An antibody approaching this site faces mixed chemistry. On a set of exposed strands, the acids Asp13 and Glu15 lie near the basic Arg81, with nonpolar patches at Leu79 and the Met67–Pro68 loop. The binder has to accommodate both charges and cover greasy surface at the same time.

The target is a late embryogenesis abundant LEA-2 domain protein from Camelineae: MVRSNDVKFQVYDVELTHFDLESNNNLQYSLSLNLSIRNSKSSIGIHYDRFEATVYYMNQRLGAVPMPLFYLGSKSTTLLRALFEGQTLVLLNGNERKKFEDDQKTGVYRIDLKLSINFRVMVLHLVTWPMKPIVRCHLKIPLALGSSNSNGRFDFQSTRCHVGF

The starting design is an antibody Fv: VH: EVQLQQSGVELVRAGSSVKMSCKASGYTFTSYYMNWVKQRPGQGLEWIGYNFASTGYTTYNEKFKGKTTLTVDKSSNTAYMQLRSLTSEDSAVYFCARDPQNLPGDILEYWGQGTTLTVSS VL: DIQMTQIPSSLSASLGDRVSISCRASQDIDGFLNWYQQKPDGTIKLLIYFTSNLLSGVPSRFSGSGSGTDYSLTISNLEQEDIATYFCQQDFKRTVTFGGGTKLEIK

Backbone model:
Amino acid sequence: MVRSNDVKFQVYDVELTHFDLESNNNLQYSLSLNLSIRNSKSSIGIHYDRFEATVYYMNQRLGAVPMPLFYLGSKSTTLLRALFEGQTLVLLNGNERKKFEDDQKTGVYRIDLKLSINFRVMVLHLVTWPMKPIVRCHLKIPLALGSSNSNGRFDFQSTRCHVGF
Amino acid sequence: EVQLQQSGVELVRAGSSVKMSCKASGYTFTSYYMNWVKQRPGQGLEWIGYNFASTGYTTYNEKFKGKTTLTVDKSSNTAYMQLRSLTSEDSAVYFCARDPQNLPGDILEYWGQGTTLTVSS
Amino acid sequence: DIQMTQIPSSLSASLGDRVSISCRASQDIDGFLNWYQQKPDGTIKLLIYFTSNLLSGVPSRFSGSGSGTDYSLTISNLEQEDIATYFCQQDFKRTVTFGGGTKLEIK
């Protein structure tokens, strides 16, 4: 049995190099997320069979990318980088528009990451439990390129994600 | 097949500037970081910085700020490094290098062949 | 800056030997350490990232280990093609520095 504390997902670095909402409601973005994934158990291995990363702004989906599949043995950590680039129609109500303007003023955007995963647990050479965890990360991501409105840089704080089974 | 083809040997006078190139092929140029590394004989390797080809975002080693300018031309899949106010300390081999797919941008998987720069007085 | 000290600076060993190269950081780098091989012709390739993760195509006789400030690259069953200079490199918290290199020769 794998519990939420046995598998650790962490966003340890980010680079948001573009985040522009145009007057036509087209949001252009370029975001790189560096993740670490750790299996803390000494007696199990984990086979990642499906792995998709999706980013949201104001609960609106910006984009999704497939991630490499892998096996992660006991007491092991791997790194992954997800790159999200594109443009998306984003319709913000009045309250959401004000929140966007606040983020723009600070140069720090509140972006949510969801990891949709299918994995299998291996115990004593047996593949046993297929599981479909959902991993959620609430990120405060500073804009990497300076705008005239972003004179002080907010350092990104490494963020541990919540794992739900 | 990922290939990084660097420009040829440079012999230049002290005080001048030089611009060298790194032409990329075999991958989607705008999806990766292009790193630059300096190697002097007996001095090992020094990281100069990287440029994210999609947006032009650039990070420099503090030692090389003011000395170097890293740029990209997306239409030709080419990264450039300009060095200015050249001195004999700038004589070295310079490499471009690209990050691996789905790994941090400052891990250097694919390397160009190097450009040798000799600065004469 | 995080300084990387690599020991030894040169190493002479026989075919089939097991050799280890040490890399020490001036501060804790939390496993963010990579290893590179530079062949005599000057070509460079990545062997290992994040302490111990081998790239695809790298022979299993190469292994990496360590934590905190102390890291090592081990080559078991040394082969002729392993003649090269080996570099460690940290990439902790958006900083990048290399060790001074270890030149490996076959006796």

All structures and binding outcomes here come from computation, and none has been measured. Binder residues carry HC (heavy chain) or LC (light chain), numbered sequentially along each chain, and unlabelled residues belong to the target. Each step is compared with the parent, the best design so far.

The first step is LC F92Y, at a CDR-L3 phenylalanine with no lasting target contact. The variant is expected to be a stronger binder and becomes the parent. LC Tyr92 makes no lasting contact either, so the interface offers no explanation.

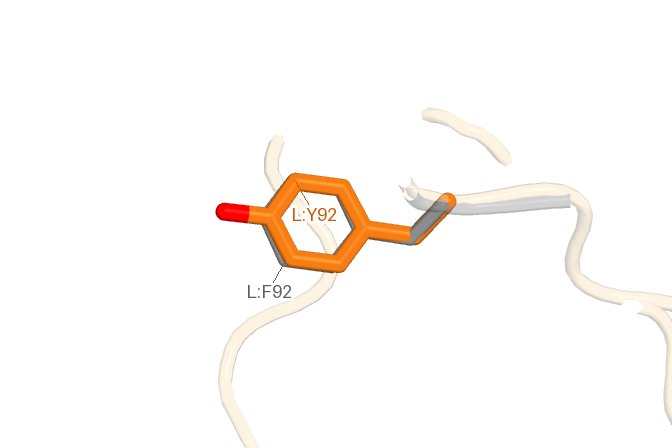
LC F92Y, with no target residue near enough to draw; close-ups show old side chains in gray, new ones in orange and the target in blue. The close-ups each come from a single predicted structure, whose polar contacts are dashed; the text goes by what most predictions agree on, which may be fewer bonds.

Next, HC N102M comes with LC F50Y/R94H. HC Asn102 rests against Pro68 and hydrogen-bonds to the Arg81 backbone, while LC Phe50 covers Thr77 and Leu79. LC Arg94 pairs with Asp13 and Glu15 and bonds to the Val14 backbone. The set is predicted to be very harmful, and no reliable complex emerges. Losing the arginine's charge may matter, but the three effects cannot be separated.

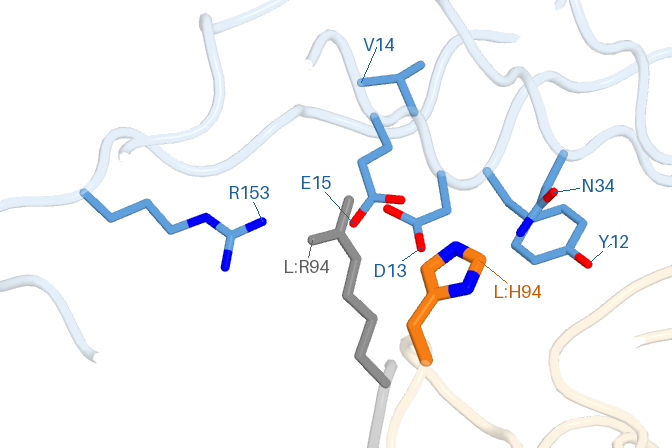
LC R94H laid onto the parent's pose, near Asp13, Val14 and Glu15.

HC Y33D/Y57R/N102F alters all three heavy-chain loops. HC Tyr33 hydrogen-bonds to Glu15 and touches Arg81, HC Tyr57 lies against Glu15, Thr17, Ala144 and Gly146, and HC Asn102 meets Pro68 and Arg81. The combination is predicted to be harmless, though no improvement, so the parent stays. HC Asp33 only grazes Arg81, HC Arg57 forms a salt bridge with Glu15, and HC Phe102 covers Met67 and Pro68. Gains and losses may be cancelling.

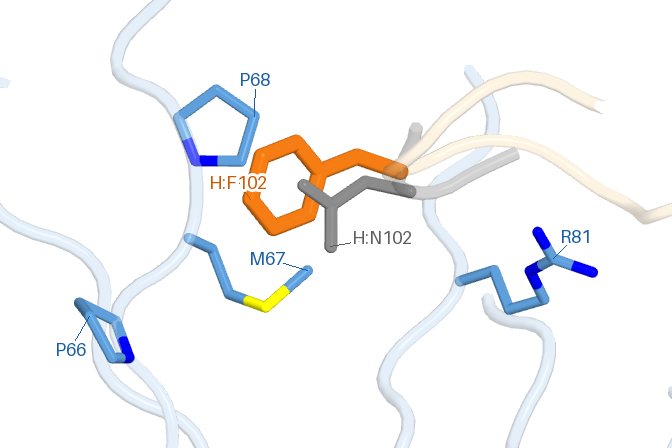
HC N102F beside Pro66, Met67, Pro68 and Arg81.

HC Y33D is then tried alone, again replacing the ring that contacts Glu15 and Arg81. This design is expected to be a far weaker binder, with no trustworthy pose. An acid facing Glu15 probably repels it, which suggests that the companion changes compensated in the previous step.

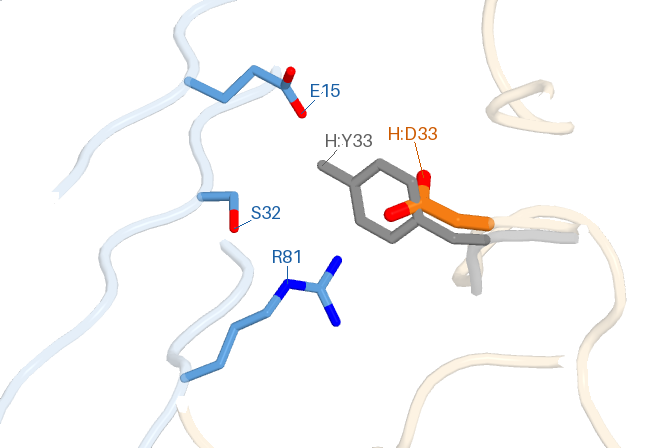
HC Y33D laid onto the parent's pose, near Glu15, Ser32 and Arg81.

HC G105R puts a side chain on a CDR-H3 glycine that just brushes Arg81. The change is predicted to be helpful and is carried forward. HC Arg105 forms salt bridges with both Asp13 and Glu15. Some packing is lost elsewhere, but a long, positive side chain reaching the acidic strand appears to outweigh that.

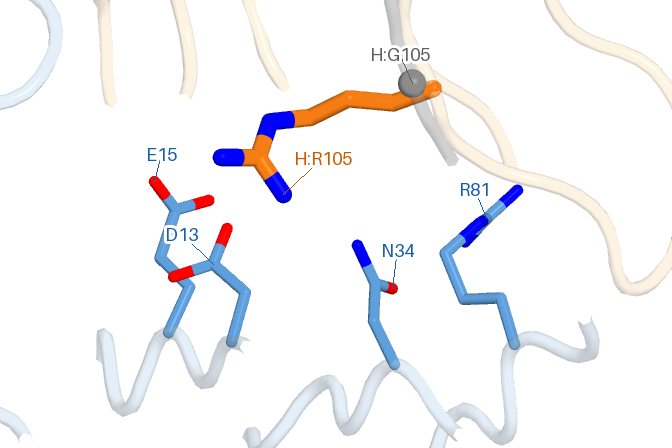
HC G105R with Asp13, Glu15, Asn34 and Arg81.

In HC F29S/Y57R, the CDR-H1 phenylalanine has no steady target contact, and the CDR-H2 tyrosine lies along Glu15, Thr17, Ala144 and Gly146. The result is expected to be a stronger binder and takes over as parent. HC Ser29 stays clear of the target, while HC Arg57 pairs with Glu15 and touches Gly146. The pose shifts: LC Tyr49 gains a hydrogen bond to Thr78, and HC Phe52 leaves Leu83 and Glu85. The new salt bridge is a plausible cause, though neither change is tested alone.

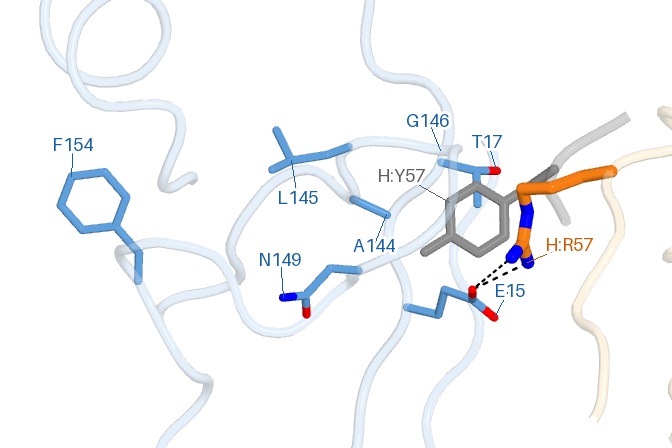
HC Y57R near Glu15, Thr17, Ala144 and Gly146.

HC L103I/P104L and LC F50L rearrange the nonpolar side chains around Leu79. HC Leu103 skims Leu79 and Arg81, HC Pro104 sits against Asn34 and Leu79, and LC Phe50 covers Thr77 and Leu79. Together they are predicted to be very harmful, leaving no dependable pose. All three replacements are nonpolar, so shape or loop conformation is the likely issue.

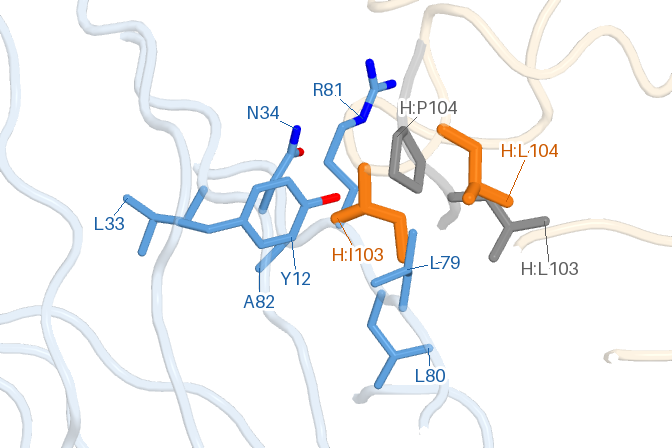
HC L103I/P104L laid onto the parent's pose, near Asn34, Leu79 and Arg81.

HC P104A changes only the proline that fits against Asn34 and Leu79. A far weaker binder is expected. The alanine makes only glancing contact with Tyr12, Asn34 and Arg81, and no longer covers Leu79. Proline's ring probably both fills this spot and holds CDR-H3 in shape.

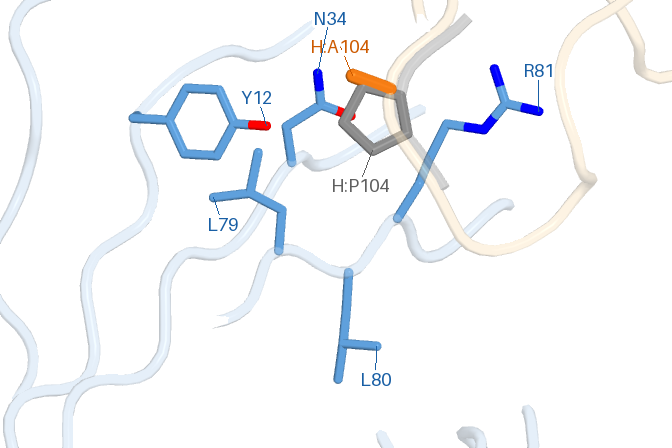
HC P104A with Tyr12, Asn34, Leu79 and Arg81.

HC Y33G/R57A trims two partners of Glu15: the hydrogen-bonding tyrosine, which also touches Arg81, and the salt-bridging arginine. The pair is predicted to be harmless but brings no gain, and is not kept. Neither small residue holds a target contact. The pose shifts, with HC Ser54 bonding to Glu85, HC Thr55 meeting Thr17 and LC Arg94 touching Glu15, which may make up the loss. Removing the side chain at HC 33 also introduces no opposing charge, unlike aspartate.

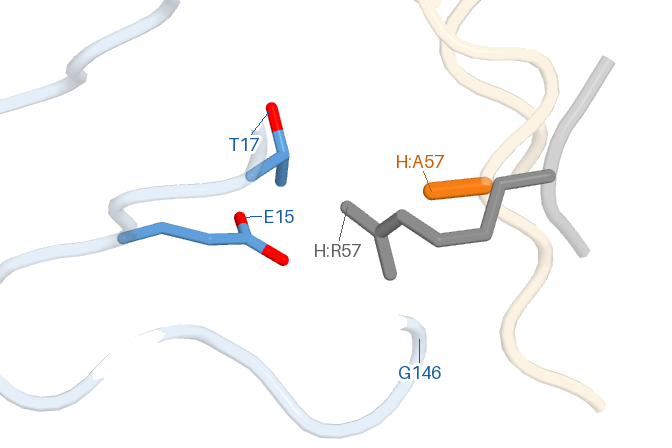
HC R57A near Glu15, Thr17 and Gly146.

HC N102D/L103E/P104L rewrites the CDR-H3 tip, where the asparagine meets Pro68 and the Arg81 backbone, the leucine skims Leu79 and Arg81, and the proline contacts Asn34 and Leu79. The prediction is that this is very harmful, and no credible pose is found. Acids might seem to suit Arg81, but they would also lie by nonpolar surface, and losing the proline could be enough by itself.

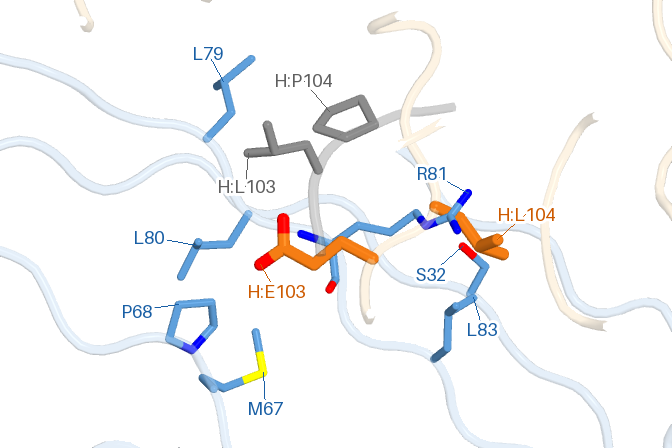
HC L103E/P104L laid onto the parent's pose, near Pro68, Leu79 and Arg81.

HC R105I replaces an arginine that, in this parent, pairs with Glu15. The variant is expected to be a weaker binder. The isoleucine leans on Arg81 instead, and LC Arg94 picks up a salt bridge to Glu15 without restoring the loss. Since arginine outperforms both glycine and isoleucine here, charge and reach seem to count for more than bulk.

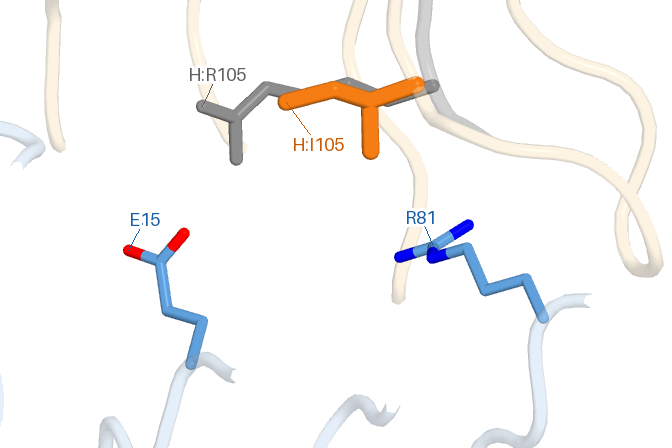
HC R105I with Glu15 and Arg81.

HC S29R/P100A/N102Y changes two residues without steady target contacts, plus the asparagine at Pro68 and Arg81. This set is predicted to be helpful and becomes the parent. HC Tyr102 keeps the backbone bond to Arg81, covers Met67 and Pro68, and hydrogen-bonds to the Pro66 backbone. HC Ala100 adds a backbone bond to Arg81 as HC Gln101 loses one, and HC Arg29 brings a like charge close to Arg81. Better coverage of the target loop may contribute, but the credit cannot be assigned.

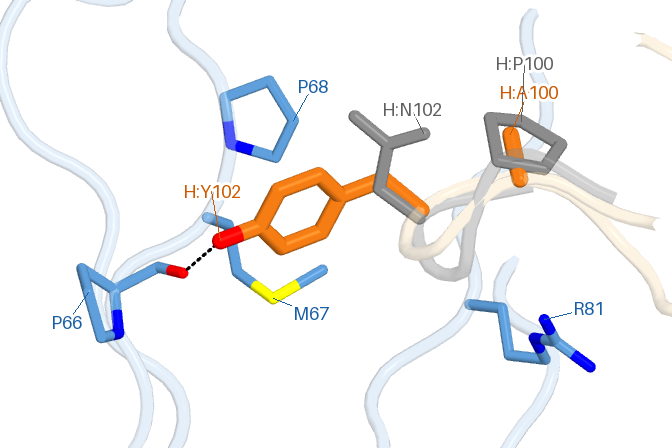
HC P100A/N102Y with Pro66, Met67, Pro68 and Arg81.

LC N53I/R94Q alters two polar contacts. LC Asn53 hydrogen-bonds to Thr78 and the Thr77 backbone, while LC Arg94 pairs with Asp13 and bonds to the Val14 backbone. A weaker binder is expected. The isoleucine merely rests on Thr78, the glutamine offers Asp13 a neutral hydrogen bond, and LC Tyr49 loses its bond to Thr78. Either the lost hydrogen bonds or the lost charge could be responsible.

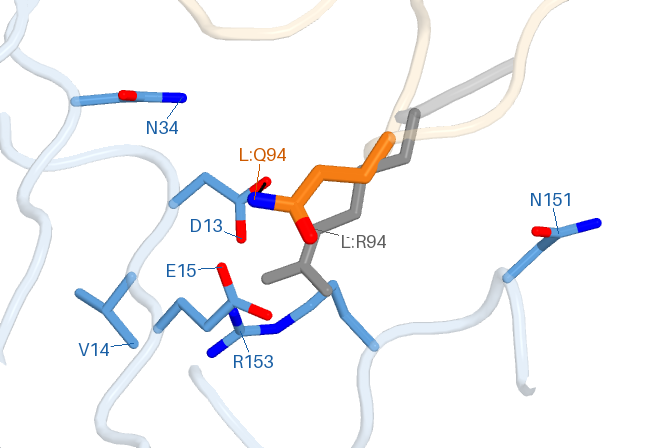
LC R94Q near Asp13, Val14 and Glu15.

HC Y102F removes the hydroxyl from the tyrosine that bonds to Pro66 and covers Met67 and Pro68. The change is predicted to be harmless, and the parent stands. Phenylalanine keeps the packing and the Arg81 backbone bond, so the bond to Pro66 seems dispensable.

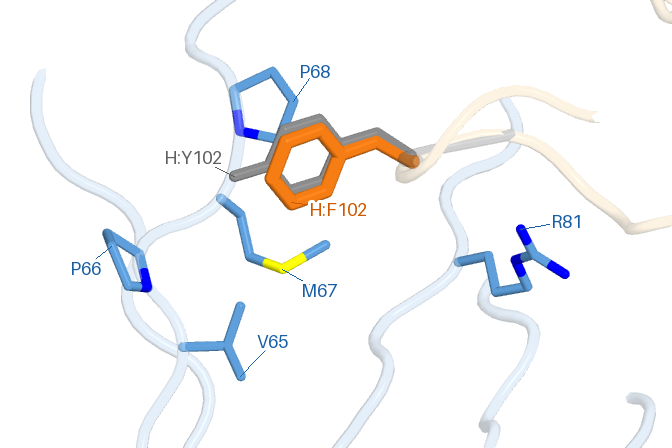
HC Y102F beside Pro66, Met67, Pro68 and Arg81.

HC Y102R exchanges that same ring, with its contacts from Pro66 to Pro68, for a flexible, charged chain. Predicted binding is about unchanged, and tyrosine stays. The arginine still touches Pro68 and keeps the backbone bond to Arg81, suggesting that an aromatic ring is optional here.

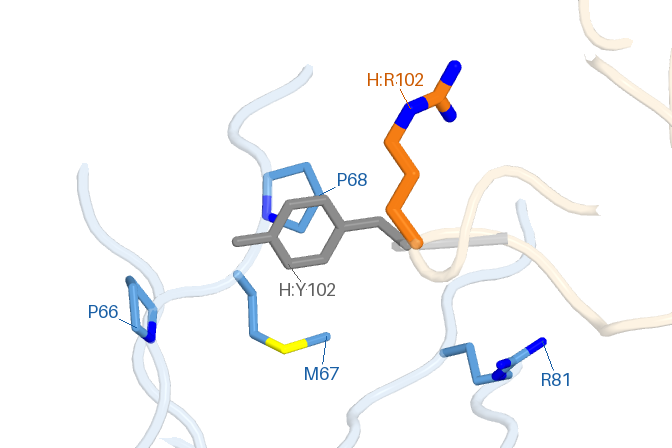
HC Y102R beside Pro66, Met67, Pro68 and Arg81.

The best design overall carries HC F29R/Y57R/P100A/N102Y/G105R and LC F92Y. It has a confidently modelled interface and is expected to be a far stronger binder than the start.

Its sequence is: VH: EVQLQQSGVELVRAGSSVKMSCKASGYTRTSYYMNWVKQRPGQGLEWIGYNFASTGRTTYNEKFKGKTTLTVDKSSNTAYMQLRSLTSEDSAVYFCARDAQYLPRDILEYWGQGTTLTVSS VL: DIQMTQIPSSLSASLGDRVSISCRASQDIDGFLNWYQQKPDGTIKLLIYFTSNLLSGVPSRFSGSGSGTDYSLTISNLEQEDIATYFCQQDYKRTVTFGGGTKLEIK

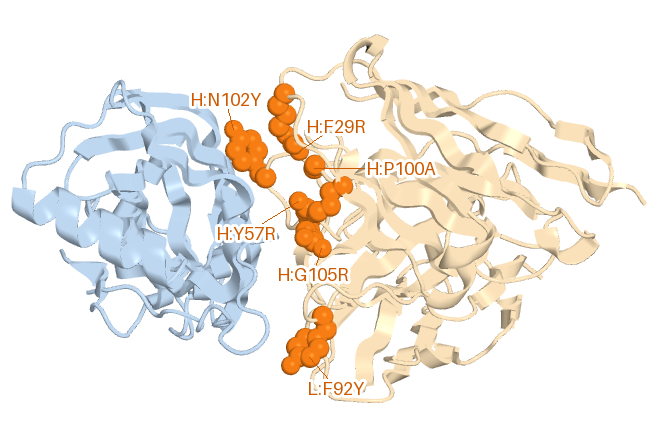
The final complex, with the target in pale blue, the binder in pale orange and side chains that differ from the start as orange spheres.

For this target, the predictions favor positive charge facing Asp13 and Glu15, most clearly arginine at HC 105. LC Arg94 also looks worth keeping, although it is never changed alone, while HC Arg57 and HC Tyr33 can be trimmed together at little predicted cost. Around Leu79, they favor proline at HC 104, with LC Phe32 and LC Phe50 providing aromatic cover and LC Asn53 and LC Tyr49 bonding to the neighboring threonines. Arg81 is held by a salt bridge from HC Asp99 and by CDR-H3 backbone bonds, and HC 102 accepts tyrosine, phenylalanine or arginine against Pro68. The things to avoid are an uncompensated acid at HC 33, replacing HC Pro104, and trading the charged and polar contacts for neutral or greasy ones.